Interviewer: The target is a haloacid dehalogenase superfamily protein from Bacillales.
Target sequence: MNVLWDFDGTIFDTYPSLVEGFVKVSQKDLDRIEVLKWLKLDSKTAFKHYGISEDQRGEFEKFHNHYSKQSSRPFDYIGDALASVDQNIIVTHRDKESTKYLLDQFHLAKYFKEIVSVEEDGFTRKPHVSSYEYVLKTHSIDLVVGDRELDLIPARQLKIKTVAFQNPNIEADFHIESYEDFIPTVLNQL
Starting binder: SEEQEKQDEEFLEAKDELLIAKYELSQEYADEIEEAGVTPEDLTEIFKEVIDAFIKAINENPDEPILDVYDRYKDELKELLKELIEERIEEKLQ

Folding the sequences together gives this model.
Amino acid sequence: MNVLWDFDGTIFDTYPSLVEGFVKVSQKDLDRIEVLKWLKLDSKTAFKHYGISEDQRGEFEKFHNHYSKQSSRPFDYIGDALASVDQNIIVTHRDKESTKYLLDQFHLAKYFKEIVSVEEDGFTRKPHVSSYEYVLKTHSIDLVVGDRELDLIPARQLKIKTVAFQNPNIEADFHIESYEDFIPTVLNQL
Amino acid sequence: SEEQEKQDEEFLEAKDELLIAKYELSQEYADEIEEAGVTPEDLTEIFKEVIDAFIKAINENPDEPILDVYDRYKDELKELLKELIEERIEEKLQ
């Protein structure tokens, strides 16, 4: 069983730090609930919606990377889910350095065969399939886990089973709210 | 049944193409969306209207494979999506 994972909002609970970084860089009194809704839709669209310039986006990424190193934690039971399968691969819009740092901080890096940073590695952003097709050149993937539609659309295009994490309103083969349910609800039903 | 599973897969494939179009249009109109105050909920409502139009086309062609119906109507459905976004922007600015 080989699994492809998103990172932010899937392995690590990073949306609080993403929202705070966004609000801080904009220097506006933004509605944090609305910011989160836009970020959950697509972060590139969210930046454009709030008028975040290219320079401010760079500042946001530096700021967010710093705060996430200080405050973001993995979701409960994610280590057990990662240990229950043969191989794990990350495909993320986050940069590799920040991703590796967080994984190392919580001793999770050992579970991952490869980390693909979509834009850093030269791929078109999800929901475009190119980053997933790259992974499939050297790995077989049986399952994709993500928290947004954009994570799961390319998996369905490639006929790979999907898991929506903490997002009951998007289309997926499986929906879980906690990784304590990963084995009984997902793996045992495959 | 295998036939129902195939129909569900075809519907989801068409829906995914429309979702990709929604993401692309949301990015293209991002400045106008922000200026007008169009919300993610507005975009969800708009997308539902497009899906309802697709379902209507499927129901009017019950013996045709869903992807064949989609292929015939996809340009119209994508244009409807664009028009509904533009209409919502205009409504919010009034």
């Amino acid at each position: 069983m080989n699994v492809l994972w998103d990172f932010d909002g899937t392995i690590f609970d990073t949306y609080p730090s993403l929202v705070e970084g966004f609000v801080k860089v904009s220097q506006k009194d933004l509605d944090r609930i609305e910011v989160l809704k836009w970020l959950k839709l697509d972060s590139k669209t969210a930046f454009k919606h709030y008028g975040i310039s290219e320079d401010q986006r760079g500042e946001f990424e530096k700021f967010h990377n710093h705060y996430s190193k200080q405050s973001s934690r993995p979701f409960d039971y994610i280590g057990d889910a990662l240990a229950s399968v043969d191989q794990n691969i990350i495909v993320t819009h986050r940069d590799k350095e920040s991703t590796k740092y967080l994984l190392d901080q919580f001793h999770l890096a050992k579970y991952f065969k490869e980390i693909v940073s979509v834009e850093e590695d030269g791929f078109t952003r999800k929901p475009h399939v190119s980053s997933y097709e790259y992974v499939l050149k050297t790995h077989s993937i049986d399952l994709v886990v993500g928290d947004r539609e954009l994570d799961l659309i390319p998996a369905r295009q490639l006929k790979i089973k999907t898991v929506a994490f903490q997002n009951p309103n998007i289309e997926a083969d499986f929906h879980i709210e906690s990784y304590e349910d990963f084995i009984p609800t997902v793996l045992n039903q495959l | 049944s295998e036939e129902q599973e195939k129909q569900d897969e075809e519907f989801l494939e068409a829906k995914d193409e429309l979702l990709i179009a929604k993401y692309e249009l949301s990015q293209e109109y991002a400045d106008e969306i922000e200026e007008a105050g169009v919300t993610p909920e507005d975009l969800t409502e708009i997308f539902k209207e497009v899906i309802d139009a697709f379902i209507k086309a499927i129901n009017e062609n019950p013996d045709e494979p869903i992807l064949d119906v989609y292929d015939r109507y996809k340009d119209e459905l994508k244009e409807l999506l664009k028009e509904l976004i533009e209409e919502r922007i205009e409504e919010k600015l009034q």
Every binding effect discussed here is a prediction read from computed structures, not a measurement. The first round pairs T44N, in the binder's second helix, with P65S, in a loop. Is the double mutant predicted to be a weaker binder of the target?

Designer: Not weaker, just equivalent, by the prediction. Neither T44 nor P65 has a steady contact with the target, and neither do N44 and S65. Changes this far from the interface probably have little to act on. The starting design remains the current lead.

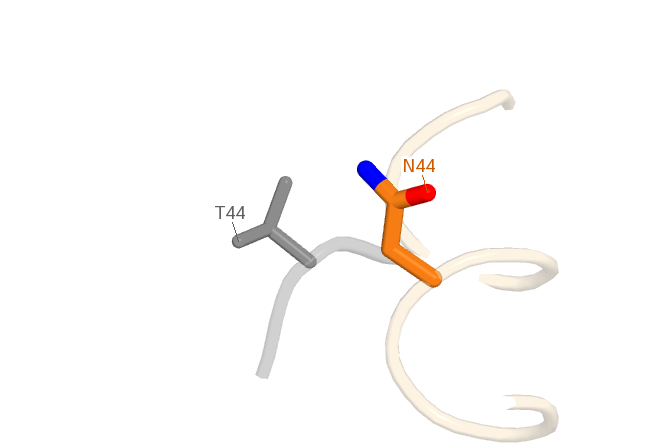
T44N in close-up, with the old side chain in gray and the new one in orange; no target residue is close enough to be drawn in blue. In every panel, a dashed line is a polar contact in that particular model; the discussion ignores those that don't recur across predictions.

Interviewer: Next come L19F and E34A, both in the binder's first helix. If I were deciding whether to order this variant, is it predicted to bind better or worse than the current lead?

Designer: Better; predicted binding improves, and both mutations are carried forward. L19 rests against the target's E149 and I153, and F19 keeps both contacts with a larger, aromatic surface. At position 34, glutamate and alanine both touch the target's H49. Some polar contacts disappear nearby, including a salt bridge from the binder's E13 to the target's K159. The extra hydrophobic surface of F19 may help, but this round can't separate the two mutations.

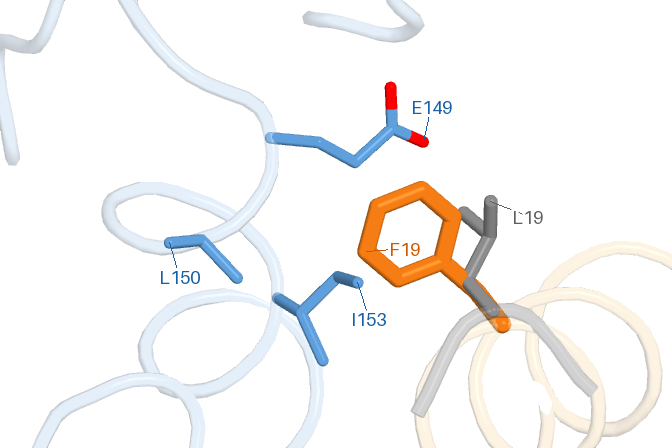
L19F in close-up, with the target's E149, L150 and I153.

Interviewer: The following round has L12D in the first helix and V38M in the loop after it. If the binder carried both, would its predicted binding get stronger?

Designer: No, it would weaken, and by a large margin. L12 packs against the target's R156 and E171. D12 instead puts a negative charge close to E171, which is also negative, so repulsion is a likely cause. V38 only grazes the target's W38 and H49, and M38 does the same. The current lead keeps L12 and V38.

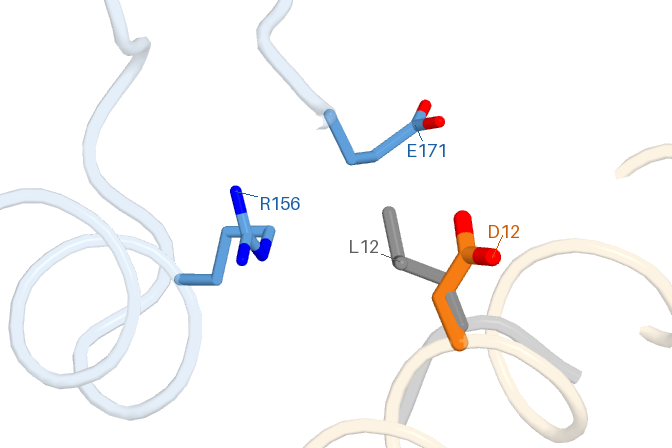
L12D in close-up, with the target's R156 and E171.

Interviewer: Now E13T, alone, one position further along that helix. In the computational model, does it tighten or loosen the complex?

Designer: Neither; the predicted strength is about unchanged. In the current lead, E13 has only a marginal contact with the target's K159, and T13 has no steady one. The binder's I20 also loses its contact with the target's P127, at no visible cost. The charge at 13 is apparently doing little here. E13 stays.

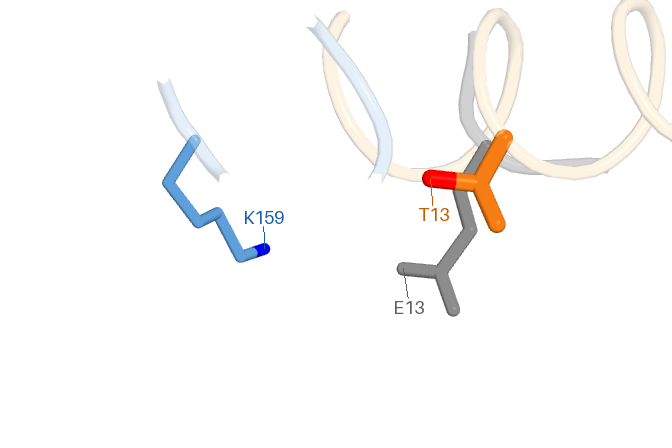
E13T in close-up, with the target's K159.

Interviewer: Then D16P and Y23D together, both in the first helix. Does that variant represent a predicted improvement?

Designer: No, a large predicted regression. D16 has a salt bridge with the target's R156 and touches I153. Y23 hydrogen-bonds to the target's D42 and packs against D42, P127 and L150. With both replaced, the model no longer settles on a trustworthy placement, so there are no new contacts to compare. Proline tends to disrupt helices, and D23 would bring a negative charge towards D42; either could contribute. The current lead is unchanged.

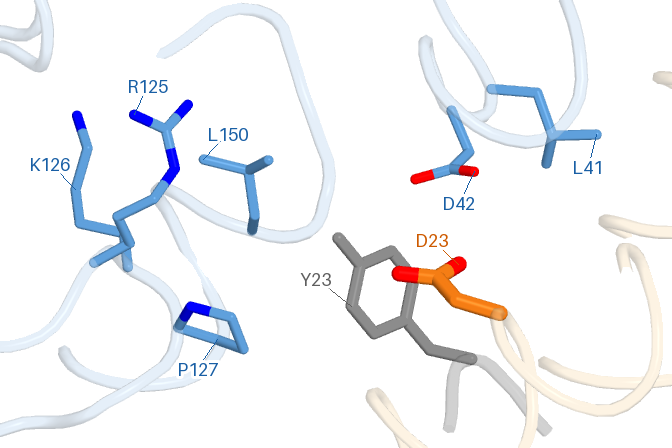
Y23D in close-up, with the target's L41, D42, R125, K126, P127 and L150.

Interviewer: Position 34 comes up again, this time as A34L. Is that predicted to make a weaker binder of the target?

Designer: Yes, a weaker binder, by prediction. Both A34 and L34 pack against the target's H49, so the contacts don't explain the drop. Leucine's extra bulk may simply fit less well there. A34 is retained.

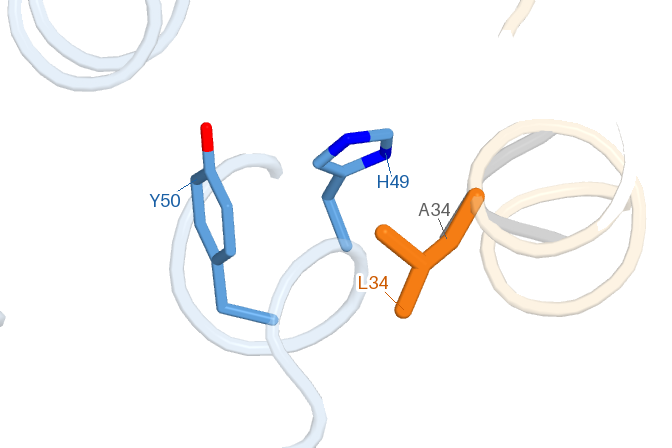
A34L in close-up, the old binder laid onto the new pose, with the target's H49 and Y50.

Interviewer: What about S26I, midway along the first helix? If I were choosing whether to order it, is it predicted to be better or worse than the current lead?

Designer: Better, with a predicted gain in binding, so I26 joins the current lead. S26 has no steady contact with the target, whereas I26 packs against the target's L41. Trading a small polar side chain for a greasy one beside a leucine is a plausible reason. The binder's A34 also picks up a contact with the target's K48.

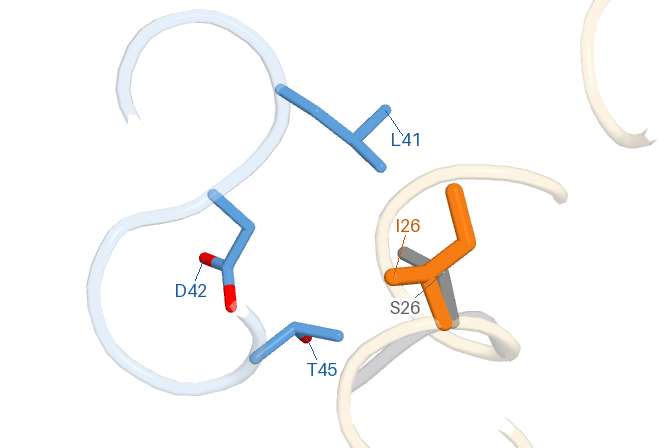
S26I in close-up, with the target's L41, D42 and T45.

Interviewer: A34E puts the starting residue back into the improved background. Would predicted binding get stronger?

Designer: No, it would weaken. A34 touches the target's K48 and H49, but E34 keeps only H49. Glutamate might be expected to attract K48, yet the model shows no salt bridge between them, and the binder's D31 loses its own with K48. I26 also loses L41. A new salt bridge from the binder's K15 to the target's E171 doesn't make up for it. The larger side chain may again be the difficulty, and A34 stays.

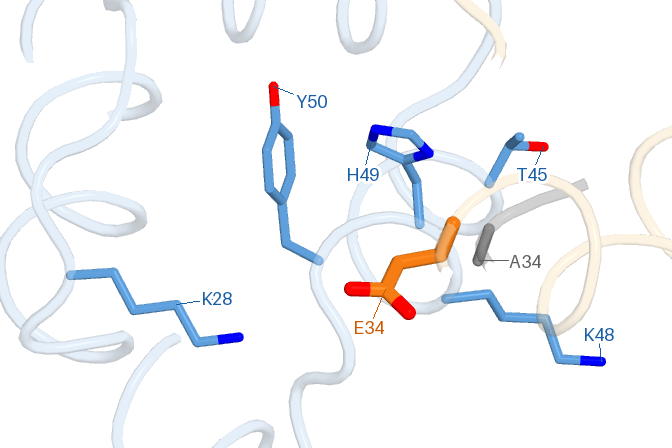
A34E in close-up, with the target's K28, T45, K48, H49 and Y50.

Interviewer: On to P40I, at the start of the second helix. Does it tighten or loosen the modelled complex?

Designer: It tightens the complex, by prediction, and I40 is carried forward. P40 and I40 both pack against the target's K37, W38 and L41. What I40 adds is a hydrogen bond from its backbone to the target's E34. Proline's backbone is less able to hydrogen-bond, which probably accounts for some of the gain. The K15 salt bridge with the target's E171 also appears.

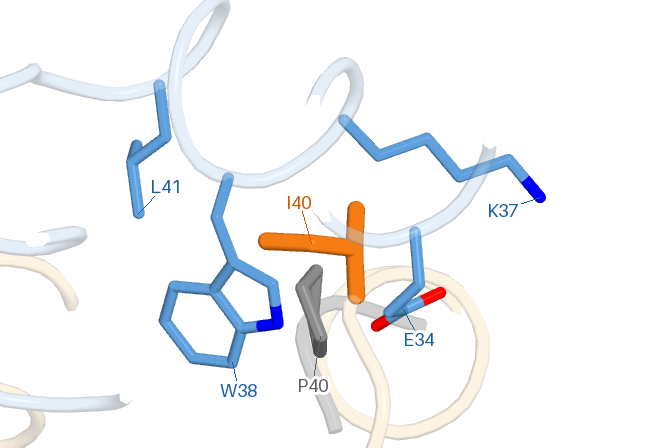
P40I in close-up, with the target's E34, K37, W38 and L41.

Interviewer: D16V returns to position 16 with a single mutation. Is it a predicted improvement?

Designer: No, a regression, and a large one in the prediction. V16 still packs against the target's I153 and adds Q157, but the salt bridge between D16 and the target's R156 is gone. Valine has no charge to offer that arginine, which is the likeliest reason. A regained salt bridge from the binder's E13 to the target's K159 doesn't compensate. D16 stays.

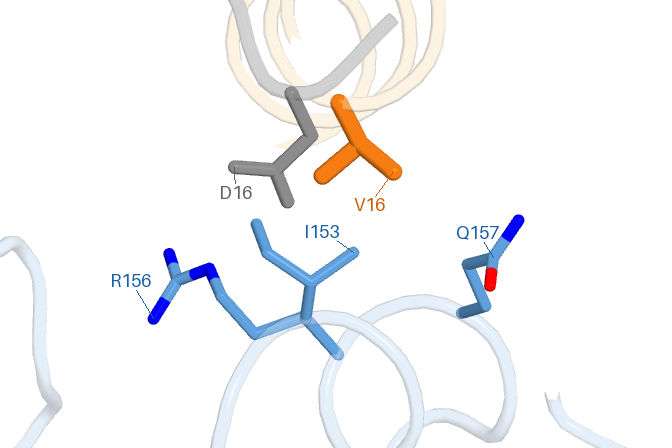
D16V in close-up, with the target's I153, R156 and Q157.

Interviewer: The next pair, L12F and I33A, is in the first helix. Is it predicted to be a weaker binder?

Designer: Yes, weaker by prediction. L12 packs against the target's R156 and E171, while F12 keeps only E171. I33 packs against the target's W38, but the smaller A33 merely skims H49. Lost hydrophobic contact is a reasonable explanation, though the round can't divide the blame. Both original residues stay.

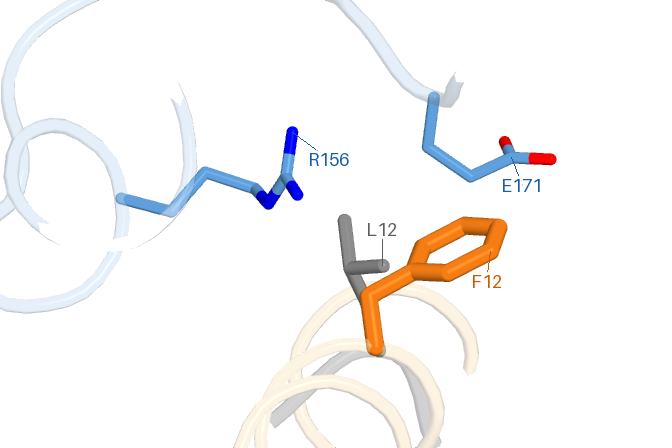
L12F in close-up, with the target's R156 and E171.

Interviewer: And V38T, in the loop between the first two helices? Would an order be predicted to give better or worse binding than the current lead?

Designer: Neither; predicted binding is about the same. V38 and T38 alike make only slight contact with the target's W38 and H49, so the side chain's polarity seems to matter little there. V38 remains.

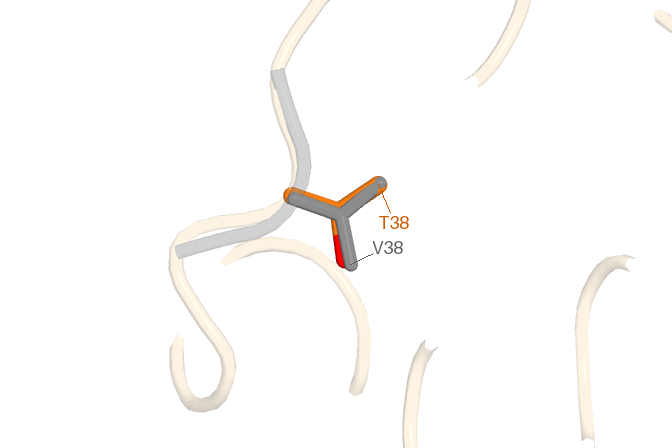
V38T in close-up; no target residue is close enough to be drawn.

Interviewer: Q27T, in the first helix. Would it make predicted binding stronger?

Designer: No, it would stay about the same. Q27 hydrogen-bonds to the target's T45 and packs against it. T27 loses both, but its backbone forms a hydrogen bond to the target's K48. One polar contact may roughly replace another. Q27 is kept.

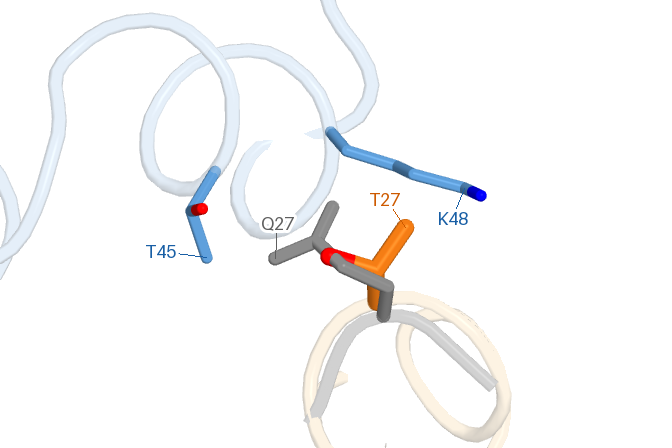
Q27T in close-up, with the target's T45 and K48.

Interviewer: D16E keeps the negative charge but lengthens the side chain. Does it tighten or loosen the modelled complex?

Designer: It loosens the complex, by prediction. Yet E16 keeps the contact with the target's I153 and the salt bridge with R156, and even packs against R156. The contacts therefore don't explain the loss; perhaps the longer side chain fits less comfortably. D16 stays.

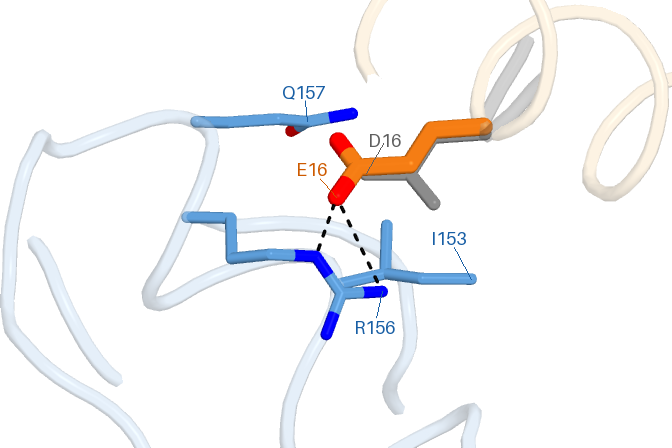
D16E in close-up, with the target's I153, R156 and Q157.

Interviewer: Then Y23F with A30S, both in the first helix. Is the pair a predicted improvement?

Designer: Yes, an improvement in predicted binding, and both are carried forward. Y23 hydrogen-bonds to the target's D42 and packs against D42 and L150. F23 gives up the hydrogen bond, keeps the packing and adds the target's L41. S30 touches K48 just as A30 does. The less polar ring may suit L41 and L150, but the two mutations aren't separated.

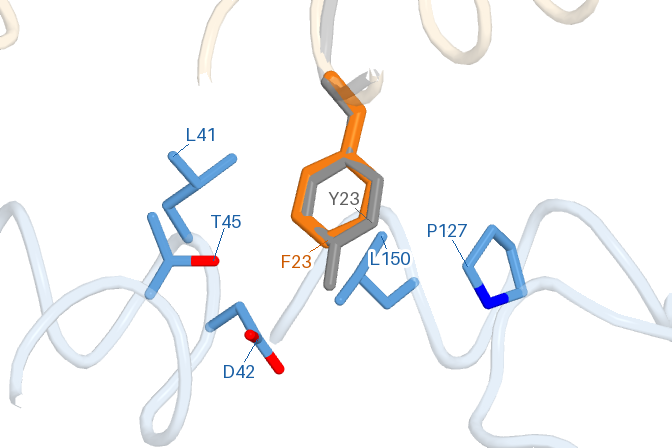
Y23F in close-up, with the target's L41, D42, T45, P127 and L150.

Interviewer: K15F comes with I40P, which restores the starting proline. Is this a weaker binder, by prediction?

Designer: Yes, and much weaker. K15 has a salt bridge with the target's E171; F15 loses it and hardly reaches E149. P40 still packs against the target's K37, W38 and L41, but the backbone hydrogen bond to E34 is gone. F23 also loses L41 and D42. Losing those polar links may matter, though the shares can't be assigned. K15 and I40 stay.

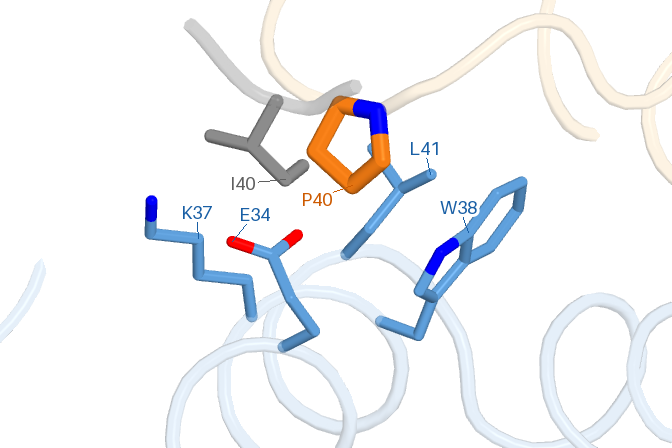
I40P in close-up, with the target's E34, K37, W38 and L41.

Interviewer: So which design is best overall?

Designer: The one carrying L19F, Y23F, S26I, A30S, E34A and P40I, predicted to bind far better than the start.
Final binder: SEEQEKQDEEFLEAKDELFIAKFELIQEYSDEIAEAGVTIEDLTEIFKEVIDAFIKAINENPDEPILDVYDRYKDELKELLKELIEERIEEKLQ

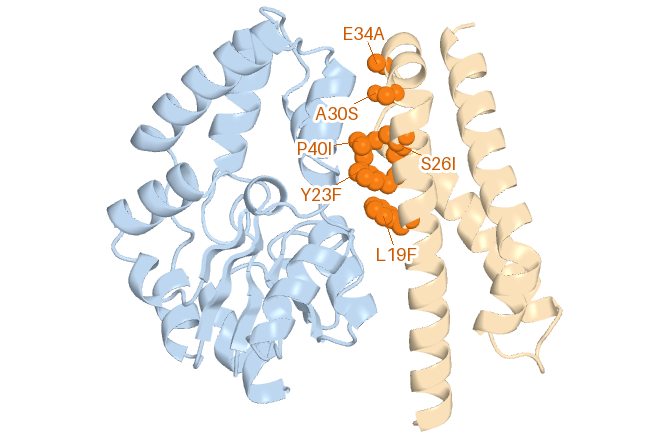
The whole final complex, with the target in pale blue, the binder in pale orange and the side chains that differ from the start as orange spheres.

Interviewer: What does this target want from a binder?

Designer: The predictions favor a first helix that is greasy where it meets the target, with a few well-placed charges. Position 16 is the most exacting: aspartate pairs with the target's R156, and neither valine nor the longer glutamate replaces it. Position 26 wants a hydrophobic side chain near the target's L41 and W38. Position 34 wants something small beside H49, since leucine and glutamate both do worse than alanine. Position 40 favors isoleucine over proline.

Other lessons are less certain because mutations came together. Phenylalanine at 19 and 23 appears in improved designs, leucine at 12 and isoleucine at 33 look worth keeping, and lysine at 15 plausibly helps by pairing with E171. Avoid adding negative charge near the target's E171 or D42, and be wary of proline within the first helix. Positions 13, 27 and 38 tolerate the threonine swaps tried, so they are poor places to look for large gains.